# Substitutions at a nanobody's interface with a thioredoxin fold protein

The surface covered by the nanobody combined loops, helices and a short stretch of strand, with aromatic and aliphatic side chains lying among charged groups and accessible backbone. It belonged to the target, a thioredoxin fold domain-containing protein from Acidithiobacillus thiooxidans.

Target sequence: MLSGNLAAQADPLPAALELHGTALQQRLQQVWQQADHLDAISTGPVHAARHILIFFDPNCPFCAHLWRSLQPWSARVRMRWVPVAFLRPSSLPMAATLLASKHPAQQLTQNEQHYQFRTRTGGILPLAQPPAGLLQQVRRNTALWLANFDVTPTLLYRGPHKLHDALGFPSHAQLRHWLGPA

Starting nanobody sequence: QVQLVESGGGLAQAGGSLRLSCAASGRTFSTYRMAWFRQPPGKEREFVAAGSRTGIRTYYADSVKGRFTISRDNAKNTVYLQMNSLKPEDTAVYYCAAGRGPSPPIQDFYDYWGQGTQVTVSS

Folding the sequences together gives this model.
Amino acid sequence: MLSGNLAAQADPLPAALELHGTALQQRLQQVWQQADHLDAISTGPVHAARHILIFFDPNCPFCAHLWRSLQPWSARVRMRWVPVAFLRPSSLPMAATLLASKHPAQQLTQNEQHYQFRTRTGGILPLAQPPAGLLQQVRRNTALWLANFDVTPTLLYRGPHKLHDALGFPSHAQLRHWLGPA
Amino acid sequence: QVQLVESGGGLAQAGGSLRLSCAASGRTFSTYRMAWFRQPPGKEREFVAAGSRTGIRTYYADSVKGRFTISRDNAKNTVYLQMNSLKPEDTAVYYCAAGRGPSPPIQDFYDYWGQGTQVTVSS
Repeated sequence: MLSGNLAAQADPLPAALELHGTALQQRLQQVWQQADHLDAISTGPVHAARHILIFFDPNCPFCAHLWRSLQPWSARVRMRWVPVAFLRPSSLPMAATLLASKHPAQQLTQNEQHYQFRTRTGGILPLAQPPAGLLQQVRRNTALWLANFDVTPTLLYRGPHKLHDALGFPSHAQLRHWLGPA
Repeated sequence: QVQLVESGGGLAQAGGSLRLSCAASGRTFSTYRMAWFRQPPGKEREFVAAGSRTGIRTYYADSVKGRFTISRDNAKNTVYLQMNSLKPEDTAVYYCAAGRGPSPPIQDFYDYWGQGTQVTVSS
């Protein structure tokens, strides 16, 4: 074993930081458990057999596409939409506005259904002064997302044997595979 | 302001390996997703690989998955692309990029770009 001539090798590569296998599963489990403590917007049946968690930015165009793609499953899948604020300065007050609403699911629908693709902005107007506590809660959501994924959307799906994630917009085939026929 | 300088390109035989490095200037390196793109001769620039800010998540084009590995060393402000099992179709100018956008493969979401380094893979 002489790869060997260690003095002849290039500088060592840094230790691998990428998570996979058991380490990834442990991390996804931690994120899933923490999601019970995040401020989020719940849609779909409370007692659904299938649950997904979705990190999204109110100004993300791919989150609007995902929202539309998920509508065929809206009656059968419980979805928790966790707003993060990263893409634009308005993302933070918009996310807090969604959480402050008396009808958060309706405001989510307004934001995603009426997304403005030309300007890359969500479909709601933020409150002029959203509650400071909700702004801080969005910052906590954002910190969890940054530490683990940093792509919007990010979906977590609890399958029968393990957690799965999709970093970015999953294909329709992947959604059918996880969630069954629409 | 971030400046990116690629190195490590050159000539390789099919089946061989190369390692690209991208040195970044700036104290905010850890706040960016880092990515590699490439421009094959006569074609548009295309996504190769990206790593999250912490390096714990990585993203690859289907054409390089399993053969290429992105990694980062935040202490050295450097991102790497280890390219194994090289093919002639990997011949391209490889660019390092840094950005904060939502989607790893979309070049419009990367704000800073290196000058590029040529990789040539012969049969």

All structures and binding effects described here were computed, and none was measured. Each candidate was made from the best design so far, the incumbent, and compared with it. Residue numbers run sequentially along each chain and follow no antibody scheme.

## 1. Positions 57 and 108

R57->Y in CDR2 and D108->E in CDR3 together gave a predicted loss and were discarded. Tyrosine exchanged arginine's salt bridge with target D165 for packing against target L24, N148 and F149 and a hydrogen bond to the N148 backbone. E108 had no stable partner, and framework contacts with target L13 and P14 disappeared, which may have helped offset the new packing.

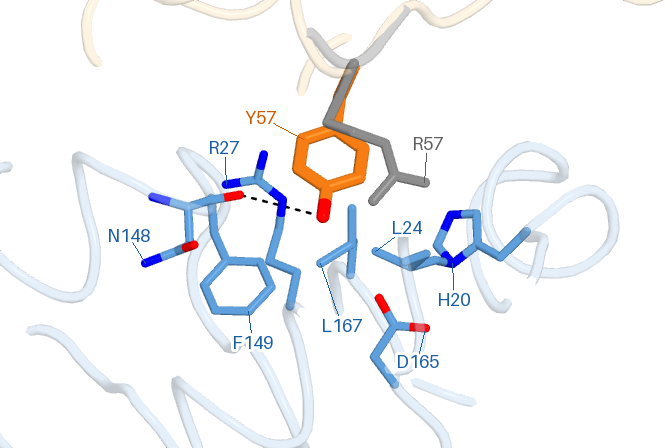
R57->Y near target N148, F149 and D165, with the old binder overlaid on the new pose (old side chain gray, new orange, target blue). These views use one predicted model apiece and draw its polar contacts as dashes; a bond that most other predictions lack is treated as absent in the text.

## 2. Positions 106 and 108

The CDR3 pair I106->Y and D108->E was computed to be favorable, and this candidate became the incumbent. Y106 lay against target F62, as isoleucine had, while position 108 still only grazed target R120. Binder R57 also reached target L24. An aromatic partner may suit F62, although neither substitution was tested alone.

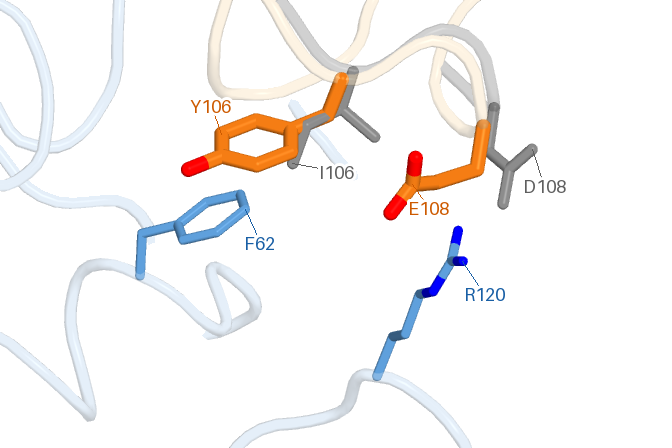
I106->Y and D108->E with target F62 and R120.

## 3. Positions 58, 101 and 106

Combining T58->I, G101->R and Y106->F produced a large predicted loss. In the incumbent, T58 hydrogen-bonded to target E18, G101 skimmed target L87 and Y106 met target F62. The candidate could not be placed reliably on the target, so its contacts offered no explanation.

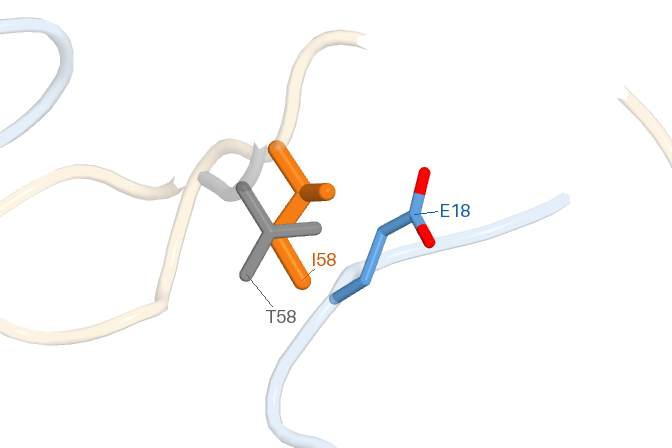
The site of T58->I, with target E18.

## 4. Positions 59, 101 and 106

The candidate carrying Y59->H, G101->I and Y106->W was predicted to bind worse. Y59 in CDR2 had hydrogen-bonded to the backbone of target F149 and rested against V151 and L167, whereas the shorter histidine only brushed L167. I101 gained packing with target L87, and W106 stayed on target F62, but binder P102 lost that ring. The reduced reach at 59 was one plausible cause.

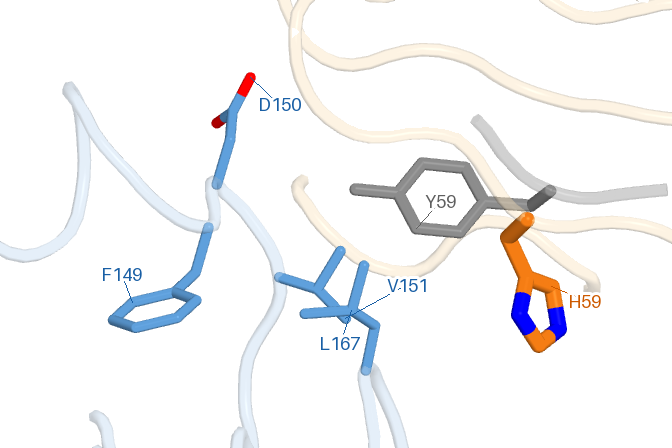
Y59->H beside target F149, V151 and L167.

## 5. Positions 53 and 109

R53->Y with F109->E was predicted to be strongly deleterious. In CDR2, Y53 preserved packing against target F86, L146 and D150 but forfeited the salt bridge to D150. In CDR3, E109 formed a salt bridge with target R120 and still touched target F62. A carboxylate may have been a poor replacement for a ring beside that nonpolar residue.

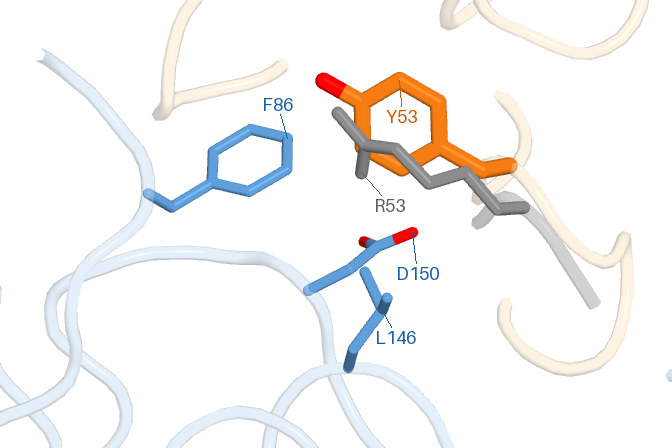
R53->Y among target F86, L146 and D150.

## 6. Positions 59, 100 and 108

Y59->N, R100->Y and E108->S were jointly expected to reduce affinity sharply. They altered residues that had engaged target F149, V151 and L167 (Y59), F86 (R100) and, marginally, R120 (E108). No dependable binding geometry emerged, leaving the cause unresolved.

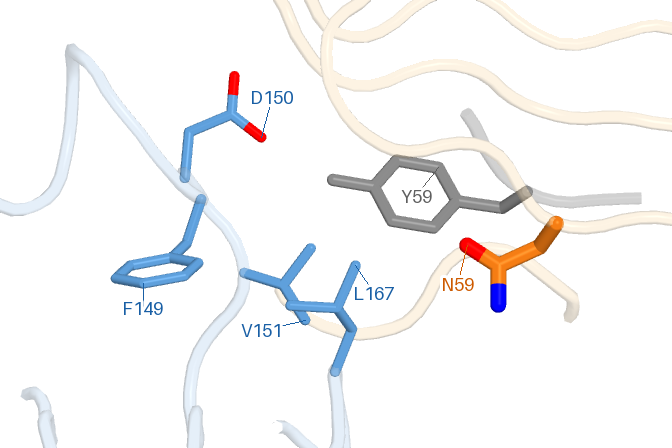
The site of Y59->N, with target F149, V151 and L167.

## 7. Positions 54 and 58

A large predicted loss followed T54->D and T58->I in CDR2. T54 had leaned on target A147, but aspartate found no lasting partner. I58 still touched target E18, without the hydroxyl needed to hydrogen-bond to it. The nanobody moved, and its Y59 lost the bond to the target F149 backbone.

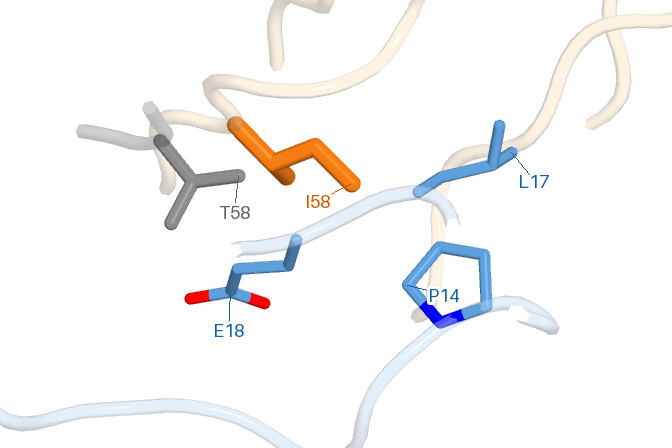
T58->I near target P14, L17 and E18.

## 8. Positions 31, 57 and 106

The set T31->D, R57->Y and Y106->F was computed to be highly unfavorable. Position 31 in CDR1 had no consistent contact before or after. In a shifted pose, Y57 traded the target D165 salt bridge for hydrogen bonds to target R27 and the N148 backbone, while F106 added target Q9 to its F62 contact. Binder I56 and T58 lost their hydrogen bonds to target L19 and E18, perhaps outweighing these additions.

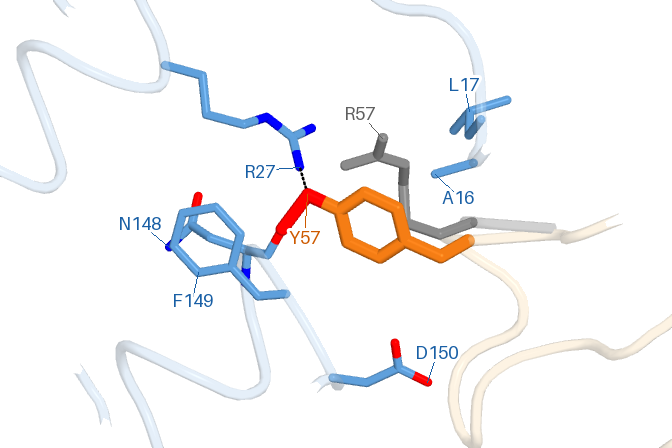
R57->Y near target R27, N148 and F149, with the old binder overlaid on the new pose.

## 9. Positions 54 and 57

T54->N with R57->Y yielded a predicted gain, and both were carried forward. N54 replaced packing on target A147 with hydrogen bonds to the backbone of target L146 and F149. Y57 gave up the target D165 salt bridge, bonded to the target N148 backbone and lay across N148, F149, D150 and L167.

The pose adjusted: binder Y59 gained a hydrogen bond to target D150, while binder I56 lost its backbone pairing with target L19. Since Y57 had also appeared in unfavorable candidates, its value probably depended on the accompanying substitutions.

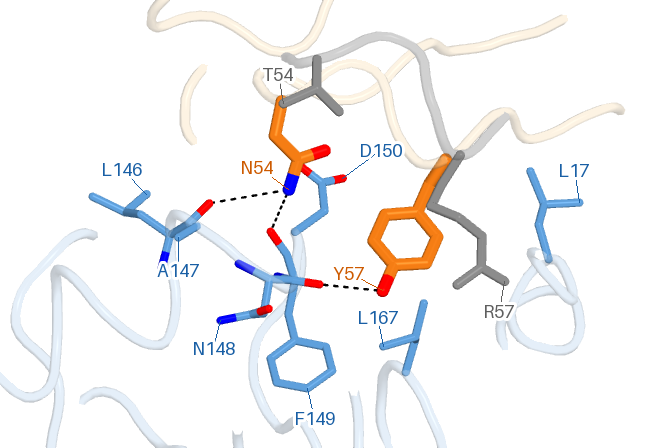
R57->Y and T54->N along target L146 to D150, with the old binder overlaid on the new pose.

## 10. Positions 100 and 102

With R100->I and P102->T in CDR3, the nanobody was predicted to bind much worse. I100 retained little of arginine's contact with target F86. T102 kept proline's backbone pairing with target T152 and added a side-chain bond to it, but left target C60 and F62 for neighbors including F86, W145 and V151 as the binder moved. Proline's rigidity may have helped shape the loop.

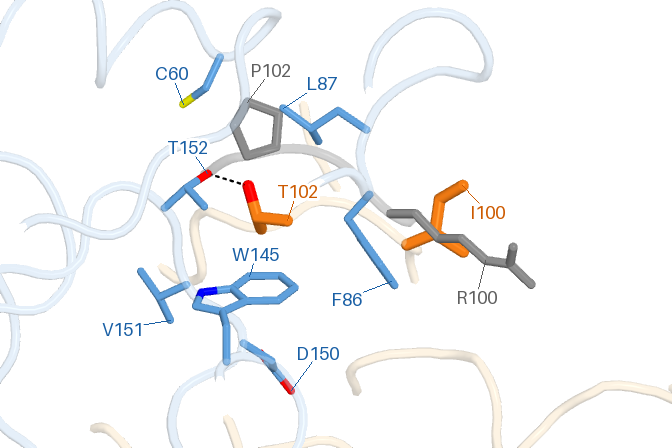
P102->T and R100->I with target C60, F86, L87 and T152.

## 11. Positions 102 and 106

P102->S and Y106->A were expected to reduce affinity greatly. Both rings had lain against target F62, and Y106 had by now acquired hydrogen bonds to the backbone of target Q9 and D11. Smaller side chains might have left F62 poorly covered, but the modelled complex was too uncertain to show this.

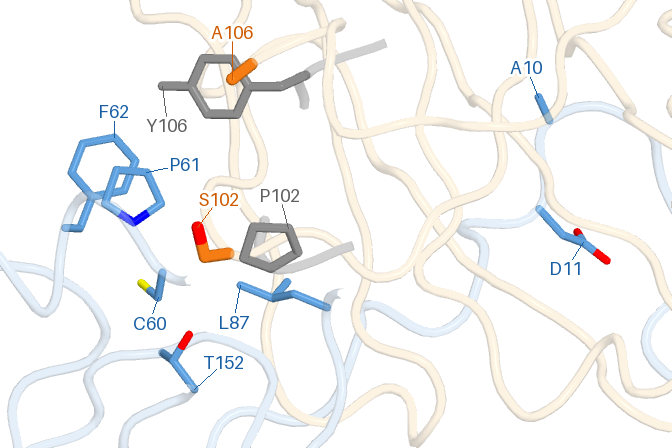
The sites of P102->S and Y106->A, with target D11, F62 and T152.

## 12. Positions 56 and 57

I56->G, paired with the reversion Y57->R, was predicted to be markedly deleterious. Glycine lost isoleucine's contact with target L19. R57 recovered the salt bridge to target D165 and kept the bond to the N148 backbone, but no longer packed against N148, F149 or D150. In the altered pose, binder R33 lost its salt bridge, and Y59 its hydrogen bond, to target D150.

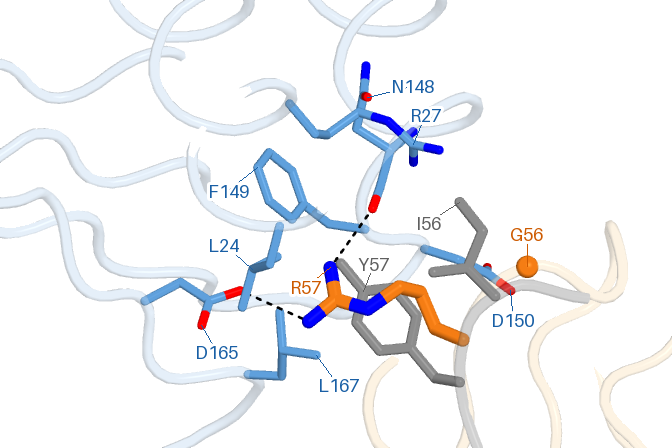
Y57->R and I56->G near target N148, D150 and D165.

## 13. Positions 31, 53 and 56

T31->D, R53->M and I56->L were together predicted to be beneficial, giving a new incumbent. D31, like threonine, had no stable contact. M53 surrendered arginine's salt bridge and hydrogen bond to target D150, but kept target F86 and added L146. L56 met target R27 and N148, where isoleucine had met L19. Better nonpolar fit in CDR2 was a reasonable inference, though no substitution was isolated.

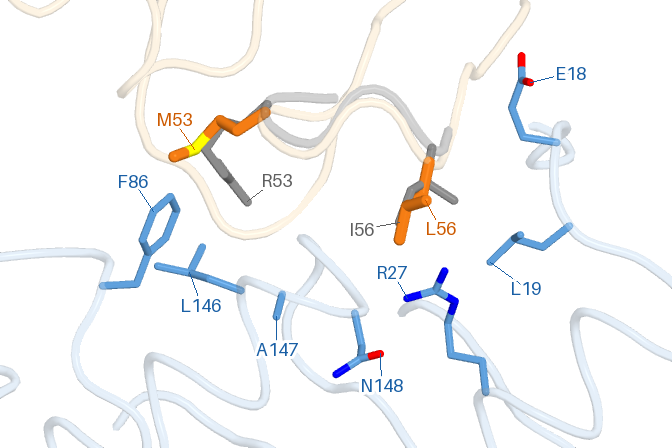
R53->M and I56->L with target R27, F86, L146 and N148.

## 14. Positions 33 and 109

R33->W and F109->I brought a large predicted loss. R33 in CDR1 had held target D150 through a salt bridge and a bond to its backbone, while F109 had nestled among target L6, P61, F62 and R120. Removing either the charge or the ring could have mattered, but there was no trustworthy pose to inspect.

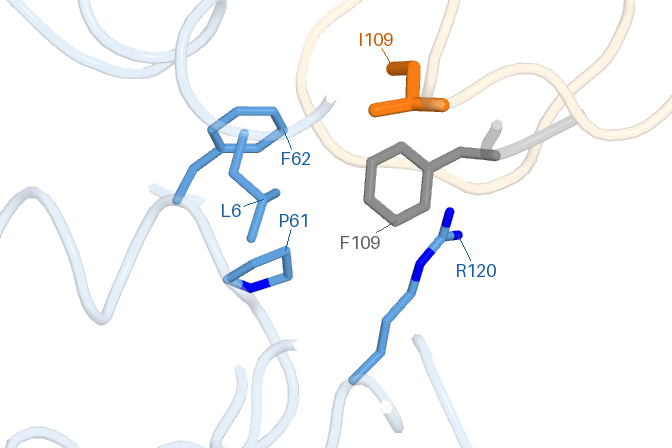
The site of F109->I, with target L6, P61, F62 and R120.

## 15. Positions 57, 101 and 106

The combination of Y57->K, G101->S and Y106->W was computed to be very unfavorable. Lysine made only glancing contact with target N148, F149 and L167, which tyrosine had covered. S101 remained peripheral, and W106 kept target F62 but lost the bond to the target D11 backbone. The binder also shifted. Either tyrosine's pairing of ring and hydroxyl may have been hard to replace.

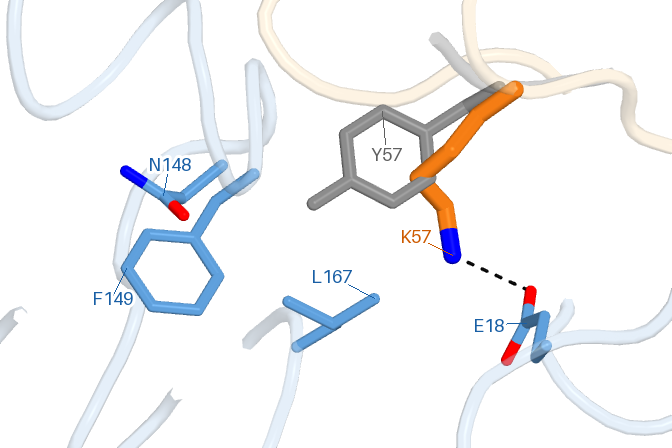
Y57->K near target N148, F149 and L167, with the old binder overlaid on the new pose.

## 16. Positions 57 and 100

A candidate with Y57->E and R100->W was predicted to bind far worse. It put a charge where tyrosine had faced the nonpolar target residues F149 and L167, and replaced an arginine that had packed against target F86 and bonded to its backbone. Its placement was too doubtful to establish any new contacts.

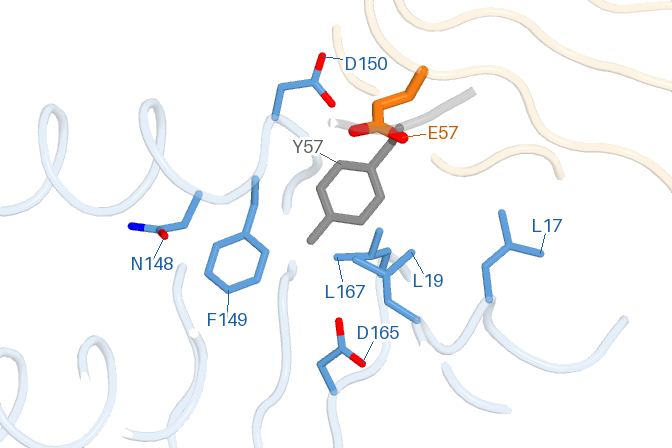
The site of Y57->E, with target N148, F149 and L167.

## The resulting design and the target's preferences

Candidate 13 was the best overall and was predicted to bind far better than the starting nanobody. It carried T31->D, R53->M, T54->N, I56->L, R57->Y, I106->Y and D108->E, and its interface was modelled with confidence.

Final sequence: QVQLVESGGGLAQAGGSLRLSCAASGRTFSDYRMAWFRQPPGKEREFVAAGSMNGLYTYYADSVKGRFTISRDNAKNTVYLQMNSLKPEDTAVYYCAAGRGPSPPYQEFYDYWGQGTQVTVSS

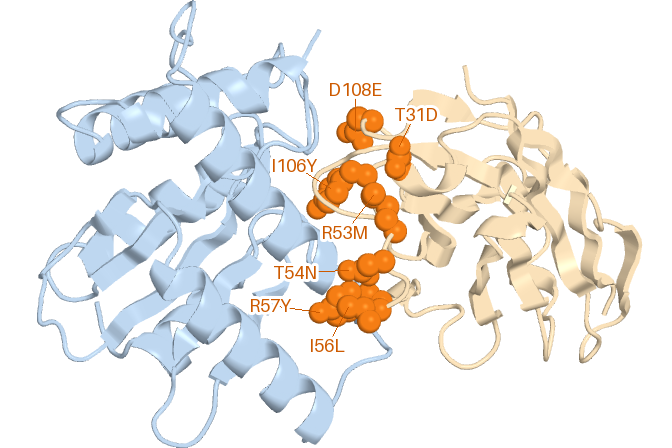
The final complex, with the target pale blue, the binder pale orange and side chains that differ from the start as orange spheres.

The predictions favored a binder that engaged two patches. Along target L146 to D150, they favored side chains able to hydrogen-bond to backbone, namely binder R33, N54 and Y57, with R33 also pairing with the charge of D150 and Y59 adding a hydrogen bond. Packing came from binder M53, L56 and the Y57 ring. Around target F62, they favored rings in CDR3: proline at 102, tyrosine at 106 and phenylalanine at 109, with binder R100 holding target F86 nearby.

The changes to avoid, on these predictions, were shrinking binder positions 56, 59 or 106, placing isoleucine at 58 or aspartate at 54, enlarging G101, and replacing R33, R100, P102 or F109. Once N54 was present, every candidate with a charged residue at 57 was computed to be much worse. Salt bridges were an unreliable guide, since favorable candidates gave them up at 53 and 57. All substitutions were made in groups, so these preferences applied most securely to the combinations examined.